Researcher: This site on a bacterial acyl-CoA thioesterase mixes exposed nonpolar side chains with lysine, arginine and histidine. How can a helical minibinder cover the greasy parts while accommodating the polar ones?

The target: MTDKAASSTTFRVRYQETDQMGFVYYGNYFTWFEVGRTELFRAAGLPYTMMEEQGIYLPVTHAECNYKSSCKYDDLVTVVTGIEKITPVRIQFYYRVLAGDDRVLASGSTTHAFIDSSGRPVNLAKKAPVLWSKIQEIV

The starting binder, with 92 residues: ESLEEYLDAMKEILEQGKKEGQEAGESIEKIQRDLLNFLKVFTKFAVKKFGIDSKKEKEELMKKMLEKYKKIFASVGIDEDELEEFLEEVLS

Co-folded model of the target and the binder:
């Protein structure tokens, strides 16, 4: 995986994210992916709130996660996020979730469409050409 | 915005997504998966947006979508029967 456009976000696993055995419930990895991509765009000067103010939203059309190793309450985890692909009609992110010792806990990807504020699918390059150009600069 | 306009916007996006996958040299299986994922998500948005609740309304929506999209999906190896089965599952 390339890390040229990658962003890293580090946090501790919270109790609400774990099961009764103290292990992170597998669905929470997708919430961690969301943190990662939101922070990637923030670091690039294109926070999601700015895109939404321009009427552009990024619904998920596909998500996958490969679970490699478990983690527990209060473990330190880092989510590394980058853009795998960007086209006028979709954006795909990749993710790696790392333990404090850099052991890979999980990897995954999400694919998103673009919609306007009414929920209509849009071609980003046509609908918001300035935003399209700025996202191209991240890649 | 009418349902018909929404479905036409979906058609344009499906055509662009197919074109992008073919130009990028993606496998036919990947192109199929991406288009079906698009269709599923935007069908559910349309159902919610236009209040499509009854069995009759869902059947009418499915017929419109089949007619509009069958050629696109056939061009990537998903025949009309397969597309219909997929839409029945999404709308169930």
């Amino acid at each position: 995986m390339t890390d040229k456009a990658a962003s890293s976000t580090t946090f501790r696993v919270r109790y609400q994210e774990t099961d009764q055995m103290g292990f992170v419930y597998y669905g929470n990895y997708f919430t961690w992916f969301e943190v990662g991509r939101t922070e990637l765009f923030r670091a690039a000067g294109l926070p999601y709130t700015m895109m939404e103010e321009q009427g552009i939203y990024l619904p998920v059309t596909h998500a996958e996660c490969n679970y490699k190793s478990s983690c527990k309450y209060d473990d330190l985890v880092t989510v590394v996020t980058g853009i795998e692909k960007i086209t006028p009609v979709r954006i795909q992110f990749y993710y790696r979730v790392l333990a404090g010792d850099d052991r890979v806990l999980a990897s995954g990807s999400t694919t998103h469409a673009f919609i306007d504020s009414s929920g209509r699918p849009v071609n980003l390059a046509k609908k918001a050409p300035v935003l399209w150009s700025k996202i191209q600069e991240i890649v | 915005e009418s349902l018909e306009e929404y479905l036409d916007a979906m058609k344009e996006i499906l055509e662009q997504g197919k074109k992008e996958g073919q130009e990028a040299g993606e496998s036919i299986e990947k192109i199929q998966r991406d288009l079906l994922n698009f269709l599923k998500v935007f069908t559910k948005f349309a159902v919610k947006k236009f209040g499509i609740d009854s069995k009759k309304e869902k059947e009418e929506l499915m017929k419109k979508m089949l007619e509009k999209y069958k050629k696109i999906f056939a061009s990537v190896g998903i025949d009309e029967d397969e597309l219909e089965e997929f839409l029945e599952e999404v709308l169930s």

Modeller: Its first helix lies along the target's Val89 and Arg120 to Asn123, while its second reaches the target's Pro59, Thr61, His62 and Ala113. All structures and outcomes here are computed, and none has been checked by experiment.

Researcher: Taking that binder as the template, what does Tyr6Phe/Gly17Ile do?

Modeller: It comes out ahead in the prediction and becomes the template. In helix 1, Phe6 gives up tyrosine's hydrogen bond to the target's Gly119 backbone but still lies against Arg120 and Pro121. Gly17 only grazed the target's Val89, whereas Ile17 reaches its Arg90, which also gains a salt bridge from binder Glu20. Added nonpolar bulk may help, though neither edit can be credited alone.

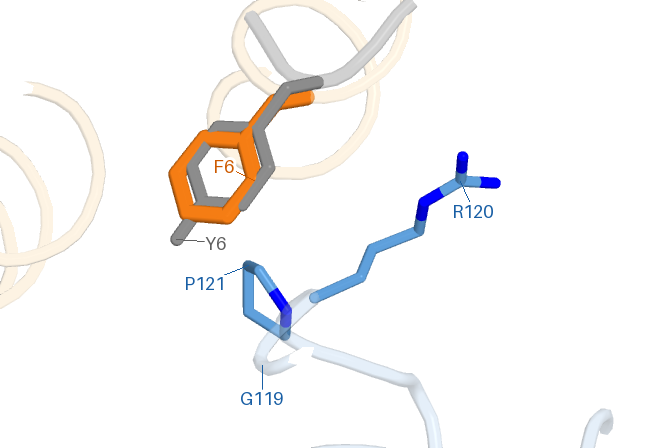
Tyr6Phe beside target Gly119, Arg120 and Pro121, with the old side chain gray, the new one orange and target residues blue. Each close-up shows one of several predicted models, with close polar atoms joined by dashes; the text counts only contacts that most of the models share.

Researcher: What about Phe6Lys?

Modeller: That is far inferior by the score. Lys6 hydrogen-bonds to the target's Ser118 but abandons Arg120 and Pro121. A flexible cation is probably a poor substitute for a flat ring beside arginine and proline.

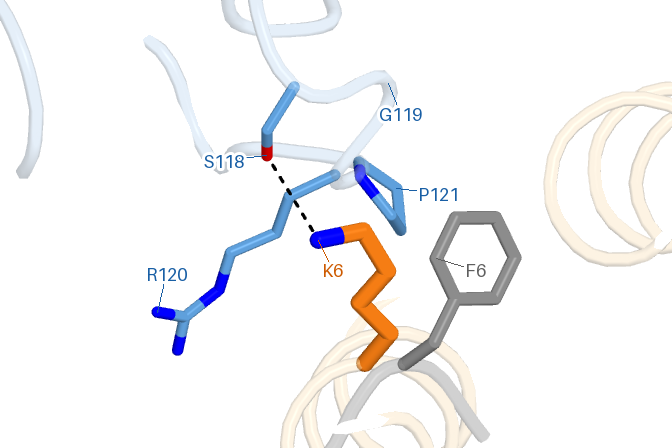
Phe6Lys with target Ser118, Gly119, Arg120 and Pro121.

Researcher: And Glu1Gln/Ile13Met?

Modeller: The pair falls far behind in the prediction. The binder's first residue only brushes the target either way. In helix 1, Met13 keeps isoleucine's contacts with target Val89, Pro121 and Val122 but loses Asn123. A branched side chain may fit better, although these modest changes do not fully explain the drop.

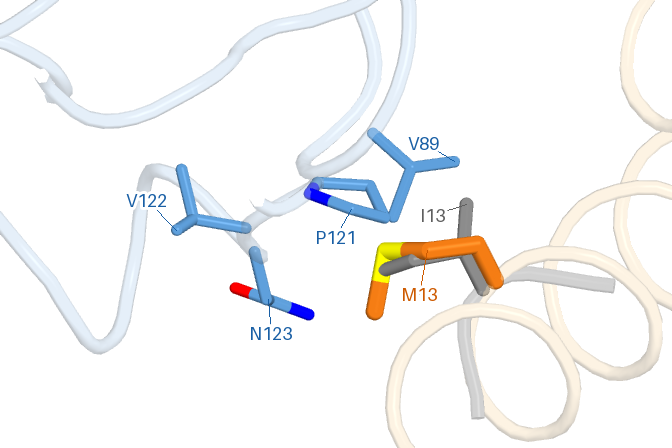
Ile13Met among target Val89, Pro121, Val122 and Asn123.

Researcher: How does Phe6Leu/Ile17Val fare?

Modeller: By the score, it is inferior. Leu6 holds the target's Arg120 but lets go of Pro121, and Val17 scarcely reaches Arg90. Both side chains shrink, so lost coverage plausibly outweighs the contacts gained along helix 2.

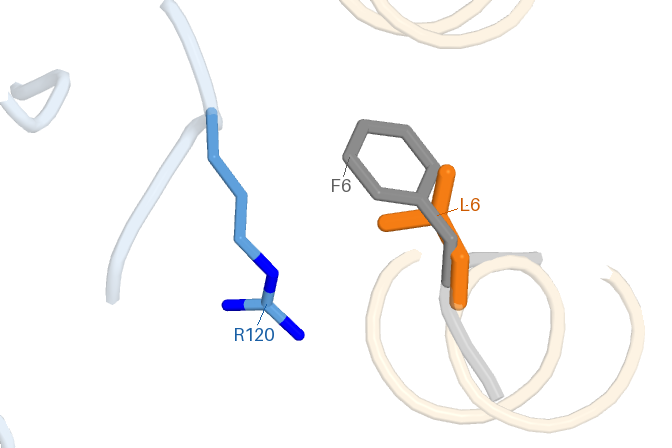
Phe6Leu near target Arg120, with the old binder laid onto the new pose.

Researcher: What happens with Glu26Ala?

Modeller: It comes out behind. Glu26, in the loop between the first two helices, forms a salt bridge with the target's Lys85. Alanine makes no lasting contact, which suggests that the charge pair is useful.

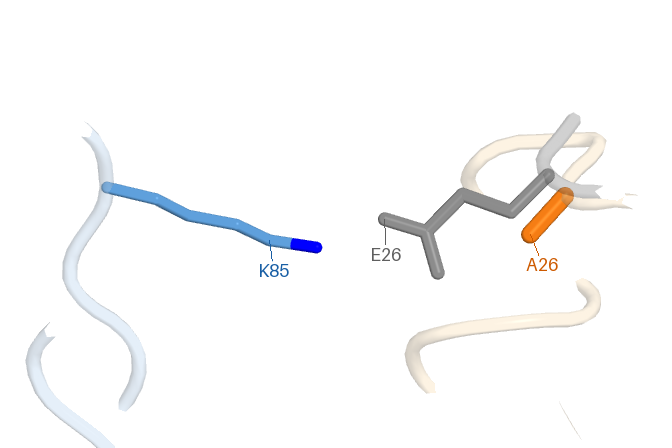
Glu26Ala near target Lys85.

Researcher: And Phe38Leu, in helix 2?

Modeller: The score puts it far below the template. Phe38 rests against the target's Ala113 and Pro121, while Leu38 only skims Thr61 and Ala113. Leucine is nonpolar too, but apparently lacks the reach and breadth to fill this space.

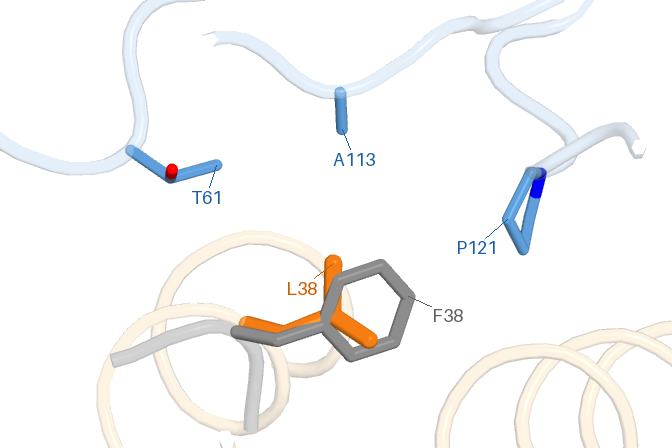
Phe38Leu with target Thr61, Ala113 and Pro121.

Researcher: What does Glu5Lys/Ile17Lys give?

Modeller: A far inferior design, which the prediction cannot place reliably. In the template, Glu5 lies at the fringe of the target's Arg120 and Ile17 touches its Arg90. Both edits put positive charge near arginine, so repulsion is a reasonable guess.

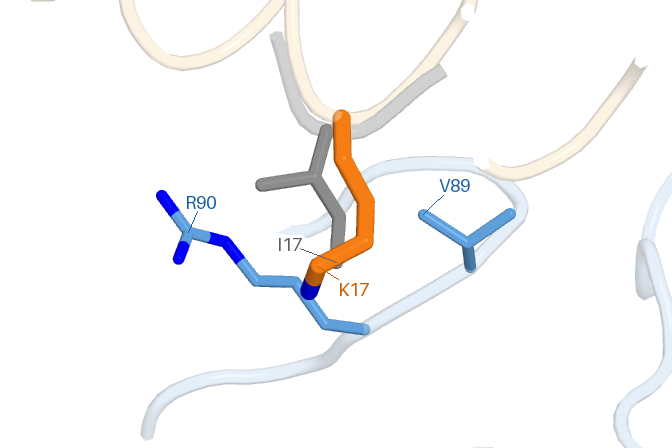
Ile17Lys with target Val89 and Arg90.

Researcher: How about Val41Ile?

Modeller: The prediction places it behind. Either side chain meets the target's Thr61, but binder Asn37, a turn away in helix 2, loses its hydrogen bond and packing with the target's His62. The extra carbon may nudge that neighbour out of position.

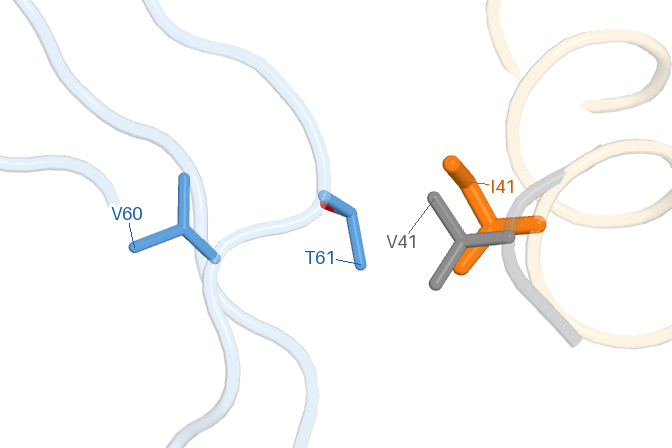
Val41Ile beside target Val60 and Thr61.

Researcher: And Asn37Asp?

Modeller: It is superior by the score, so Asp37 joins the template. The hydrogen bond to the target's His62 remains, though the packing against it goes. A carboxylate may be a better partner for histidine, or suit the positive surroundings; the contacts alone do not settle it.

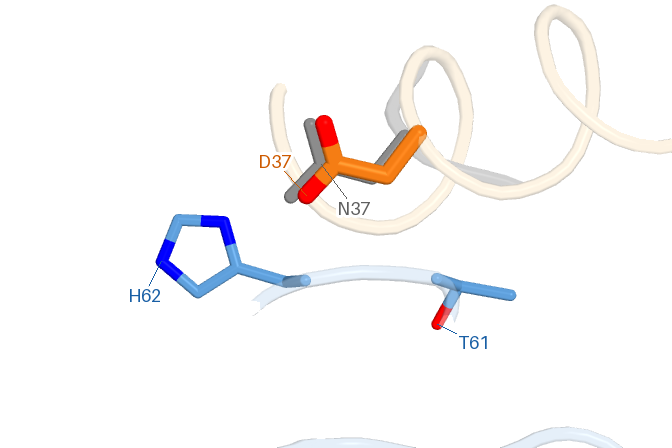
Asn37Asp with target Thr61 and His62.

Researcher: What comes of Phe6Gln/Glu26Met/Asp37His/Phe38Gln?

Modeller: It lands far behind, with no dependable binding geometry. The edits remove both rings that touch the target's Pro121, along with the acids paired with its Lys85 and His62. The loss cannot be apportioned among them.

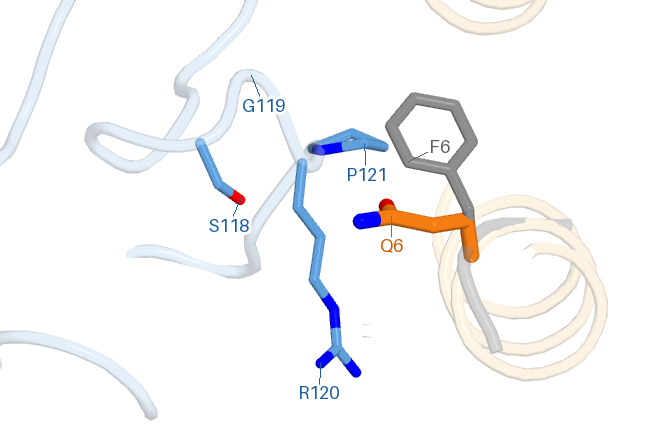
Phe6Gln near target Ser118 to Pro121, with the variant laid onto the earlier design's pose.

Researcher: What about Glu15Asp/Phe45Asn?

Modeller: It is about level by the score, and the template stays. Position 15 in helix 1 has no persistent target contact with either acid. In helix 2, Asn45 gives up phenylalanine's contacts with target Pro59 and Ile115, so that ring seems dispensable.

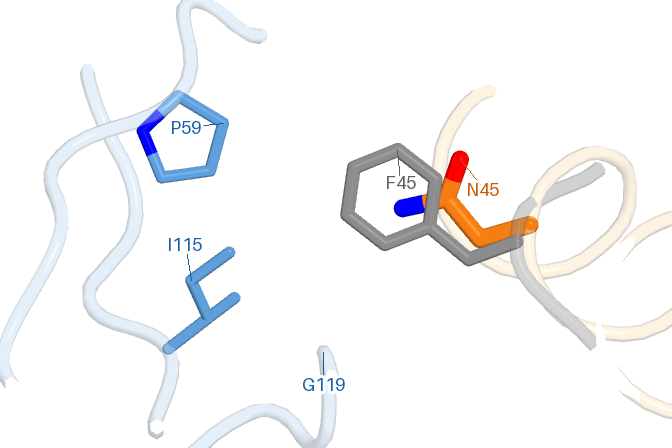
Phe45Asn with target Pro59, Ile115 and Gly119.

Researcher: And Ile13Phe/Glu20Phe/Phe38Tyr/Lys49Leu?

Modeller: This combination is far inferior, and its placement is uncertain. Larger side chains at binder positions 13 and 38 could crowd the area around the target's Pro121. The other edits remove polar partners for the target's Thr87, Arg90 and Ser118 backbone. Any of these could contribute.

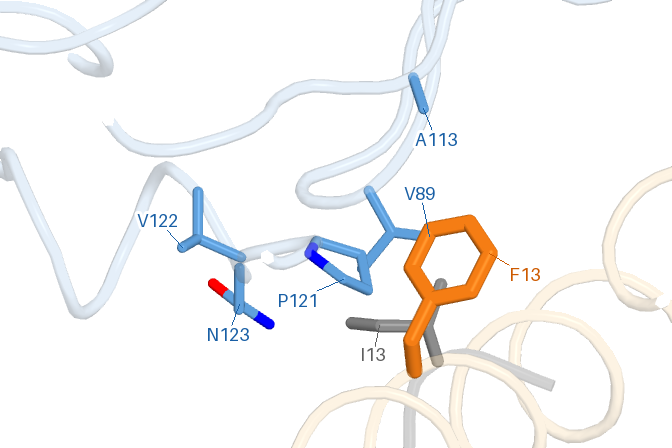
Ile13Phe among target Val89, Ala113, Pro121, Val122 and Asn123.

Researcher: How does Phe6Tyr/Asp37Thr compare?

Modeller: It comes out behind the template. Tyr6 restores the hydrogen bond to the target's Gly119 backbone, while Thr37 trades the bond to His62 for contact with Thr61. Binder Phe38 and Phe45 also lose target Ala113 and Ile115, respectively. The regained bond seems not to offset these losses.

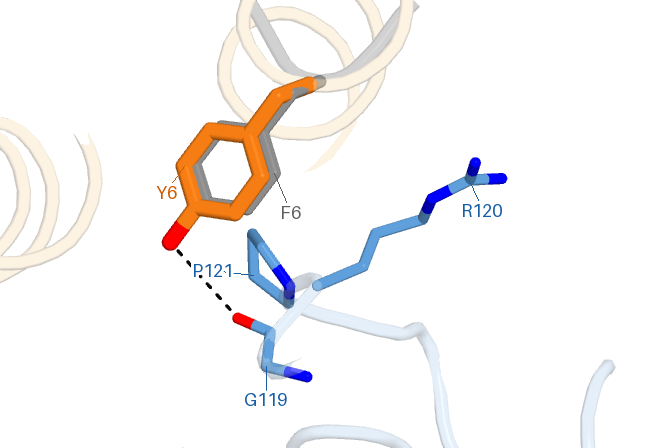
Phe6Tyr beside target Gly119, Arg120 and Pro121.

Researcher: What does Glu1Met/Asp8Gln/Phe45Asn/Tyr69Leu do?

Modeller: The prediction puts it ahead, and all four edits enter the template. Met1 still lies against the target's Arg120, without glutamate's salt bridge or its hydrogen bond to Ser118. Asn45 leaves target Pro59 and Ile115 and this time hydrogen-bonds to the Gly119 backbone. Binder positions 8 and 69 stay off the interface.

Helix 2 also changes partners: Asp37 moves from target His62 to Thr61, and Phe38 exchanges target Pro121 for Thr61 and Arg90. No single edit explains the gain, particularly as Phe45Asn brought none in its earlier pairing.

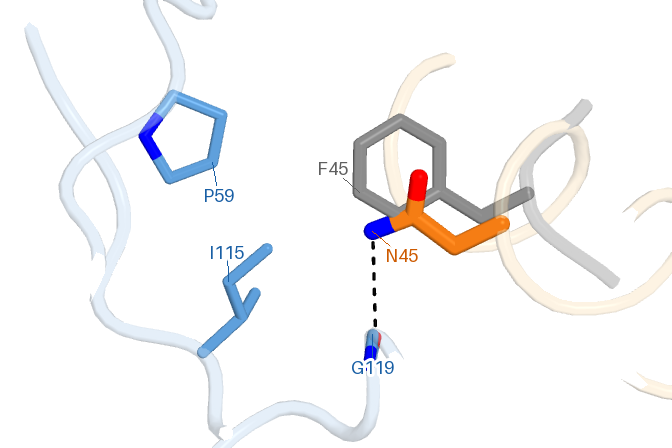
Phe45Asn with target Pro59, Ile115 and Gly119.

Researcher: And Ile13Val?

Modeller: The score is essentially unchanged, so Ile13 stays. Valine keeps target Val89, Pro121 and Val122 and loses Asn123. Methionine lost that same contact, so its loss alone is unlikely to explain that round. Valine does share isoleucine's branched shape.

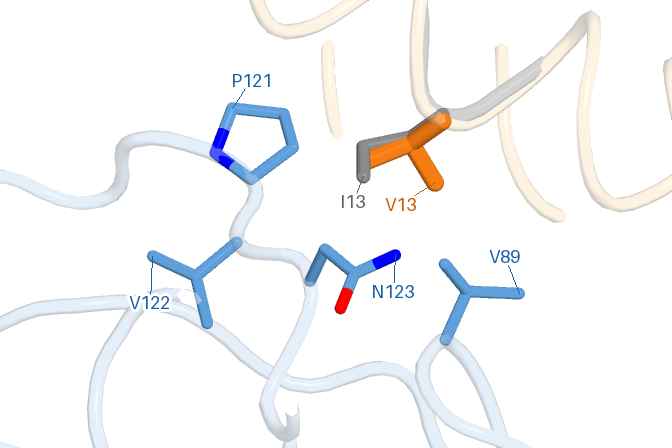
Ile13Val among target Val89, Pro121, Val122 and Asn123.

Researcher: What about Phe6His/Glu20Ser?

Modeller: It ends up far behind, without a trustworthy pose. Histidine puts a smaller, more polar ring where Phe6 covered target Gly119 to Pro121. Serine has neither the charge nor the reach with which Glu20 engaged target Arg90 and Thr87. Either change could be responsible.

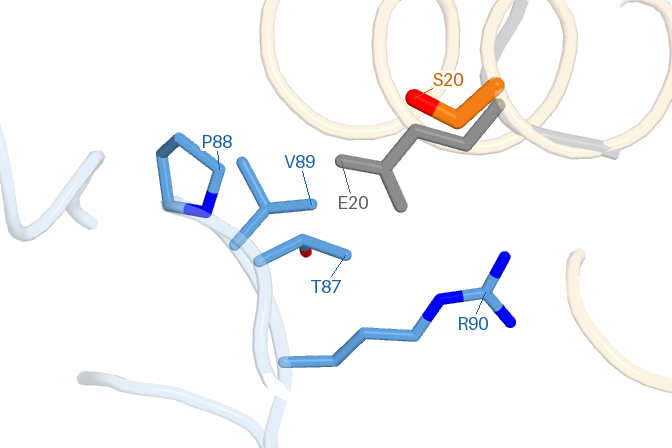
Glu20Ser near target Thr87, Pro88, Val89 and Arg90, with the variant laid onto the earlier design's pose.

Researcher: How does Glu60Asn do?

Modeller: It roughly ties with the template and is not kept. This position in helix 3 makes no regular contact with the target before or after, consistent with its charge mattering little.

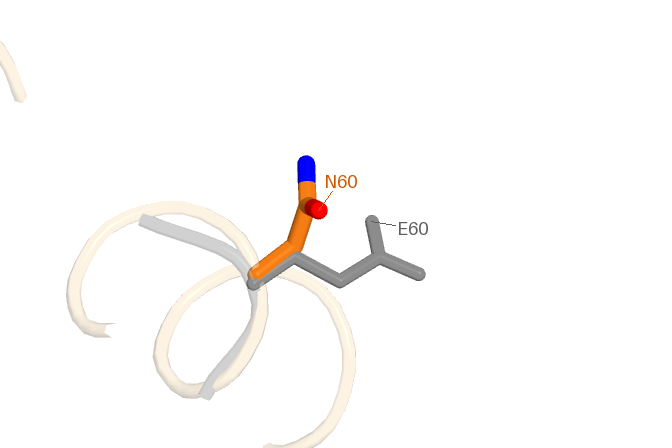
Glu60Asn, with no target residue close enough to draw.

Researcher: And Met1Gln?

Modeller: It comes out about even, and Met1 remains. Glutamine only brushes the target's Arg120, where methionine lay against it, so that terminal contact appears to add little.

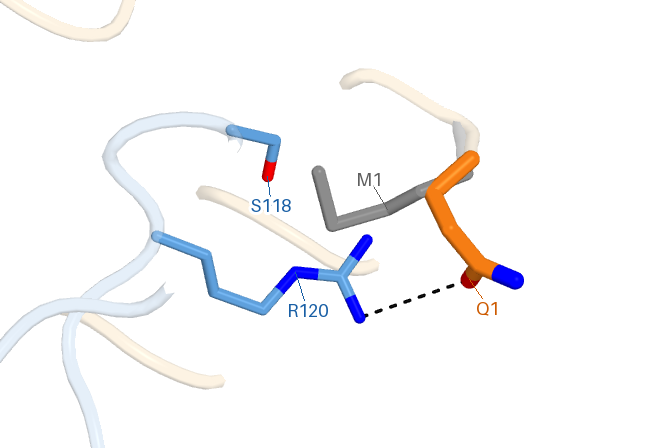
Met1Gln near target Ser118 and Arg120.

Researcher: Which design is best overall?

Modeller: The template carrying Glu1Met/Tyr6Phe/Asp8Gln/Gly17Ile/Asn37Asp/Phe45Asn/Tyr69Leu. It is far superior to the start by the score, and its interface is predicted with confidence.

Its sequence: MSLEEFLQAMKEILEQIKKEGQEAGESIEKIQRDLLDFLKVFTKNAVKKFGIDSKKEKEELMKKMLEKLKKIFASVGIDEDELEEFLEEVLS

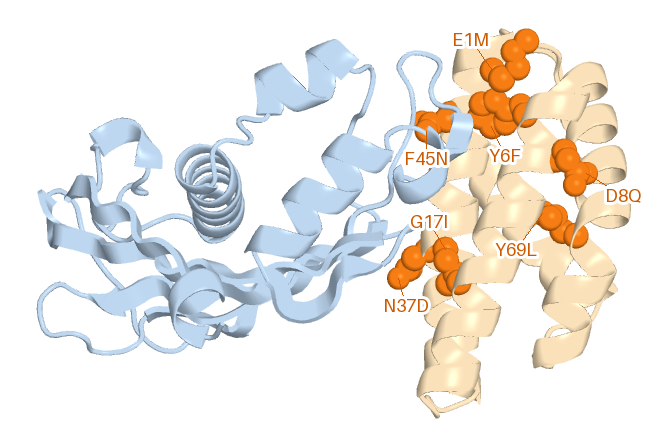
The whole final complex, with the target pale blue, the binder pale orange and side chains that differ from the start as orange spheres.

Researcher: So what does this target want from a binder?

Modeller: The predictions favor a fitted nonpolar centre. Binder Phe6 covers the target's Arg120 and Pro121, and Phe38 and Phe42 cover its Ala113, though position 42 was never varied. Isoleucine or valine suits binder position 13, beside target Val89 and Pro121, with Ile17 nearby. Valine is preferred to isoleucine at binder position 41, against target Thr61.

Around that centre they favor acids: binder Glu26 for target Lys85, Asp37 near target Thr61 and His62, and, with less direct evidence, Glu20 and Asp34 for target Arg90. Binder positions 1, 45 and 60 look more tolerant. The predictions argue against placing lysine beside the target's arginines, removing those acids, or replacing the rings at binder positions 6 and 38 with smaller or polar side chains.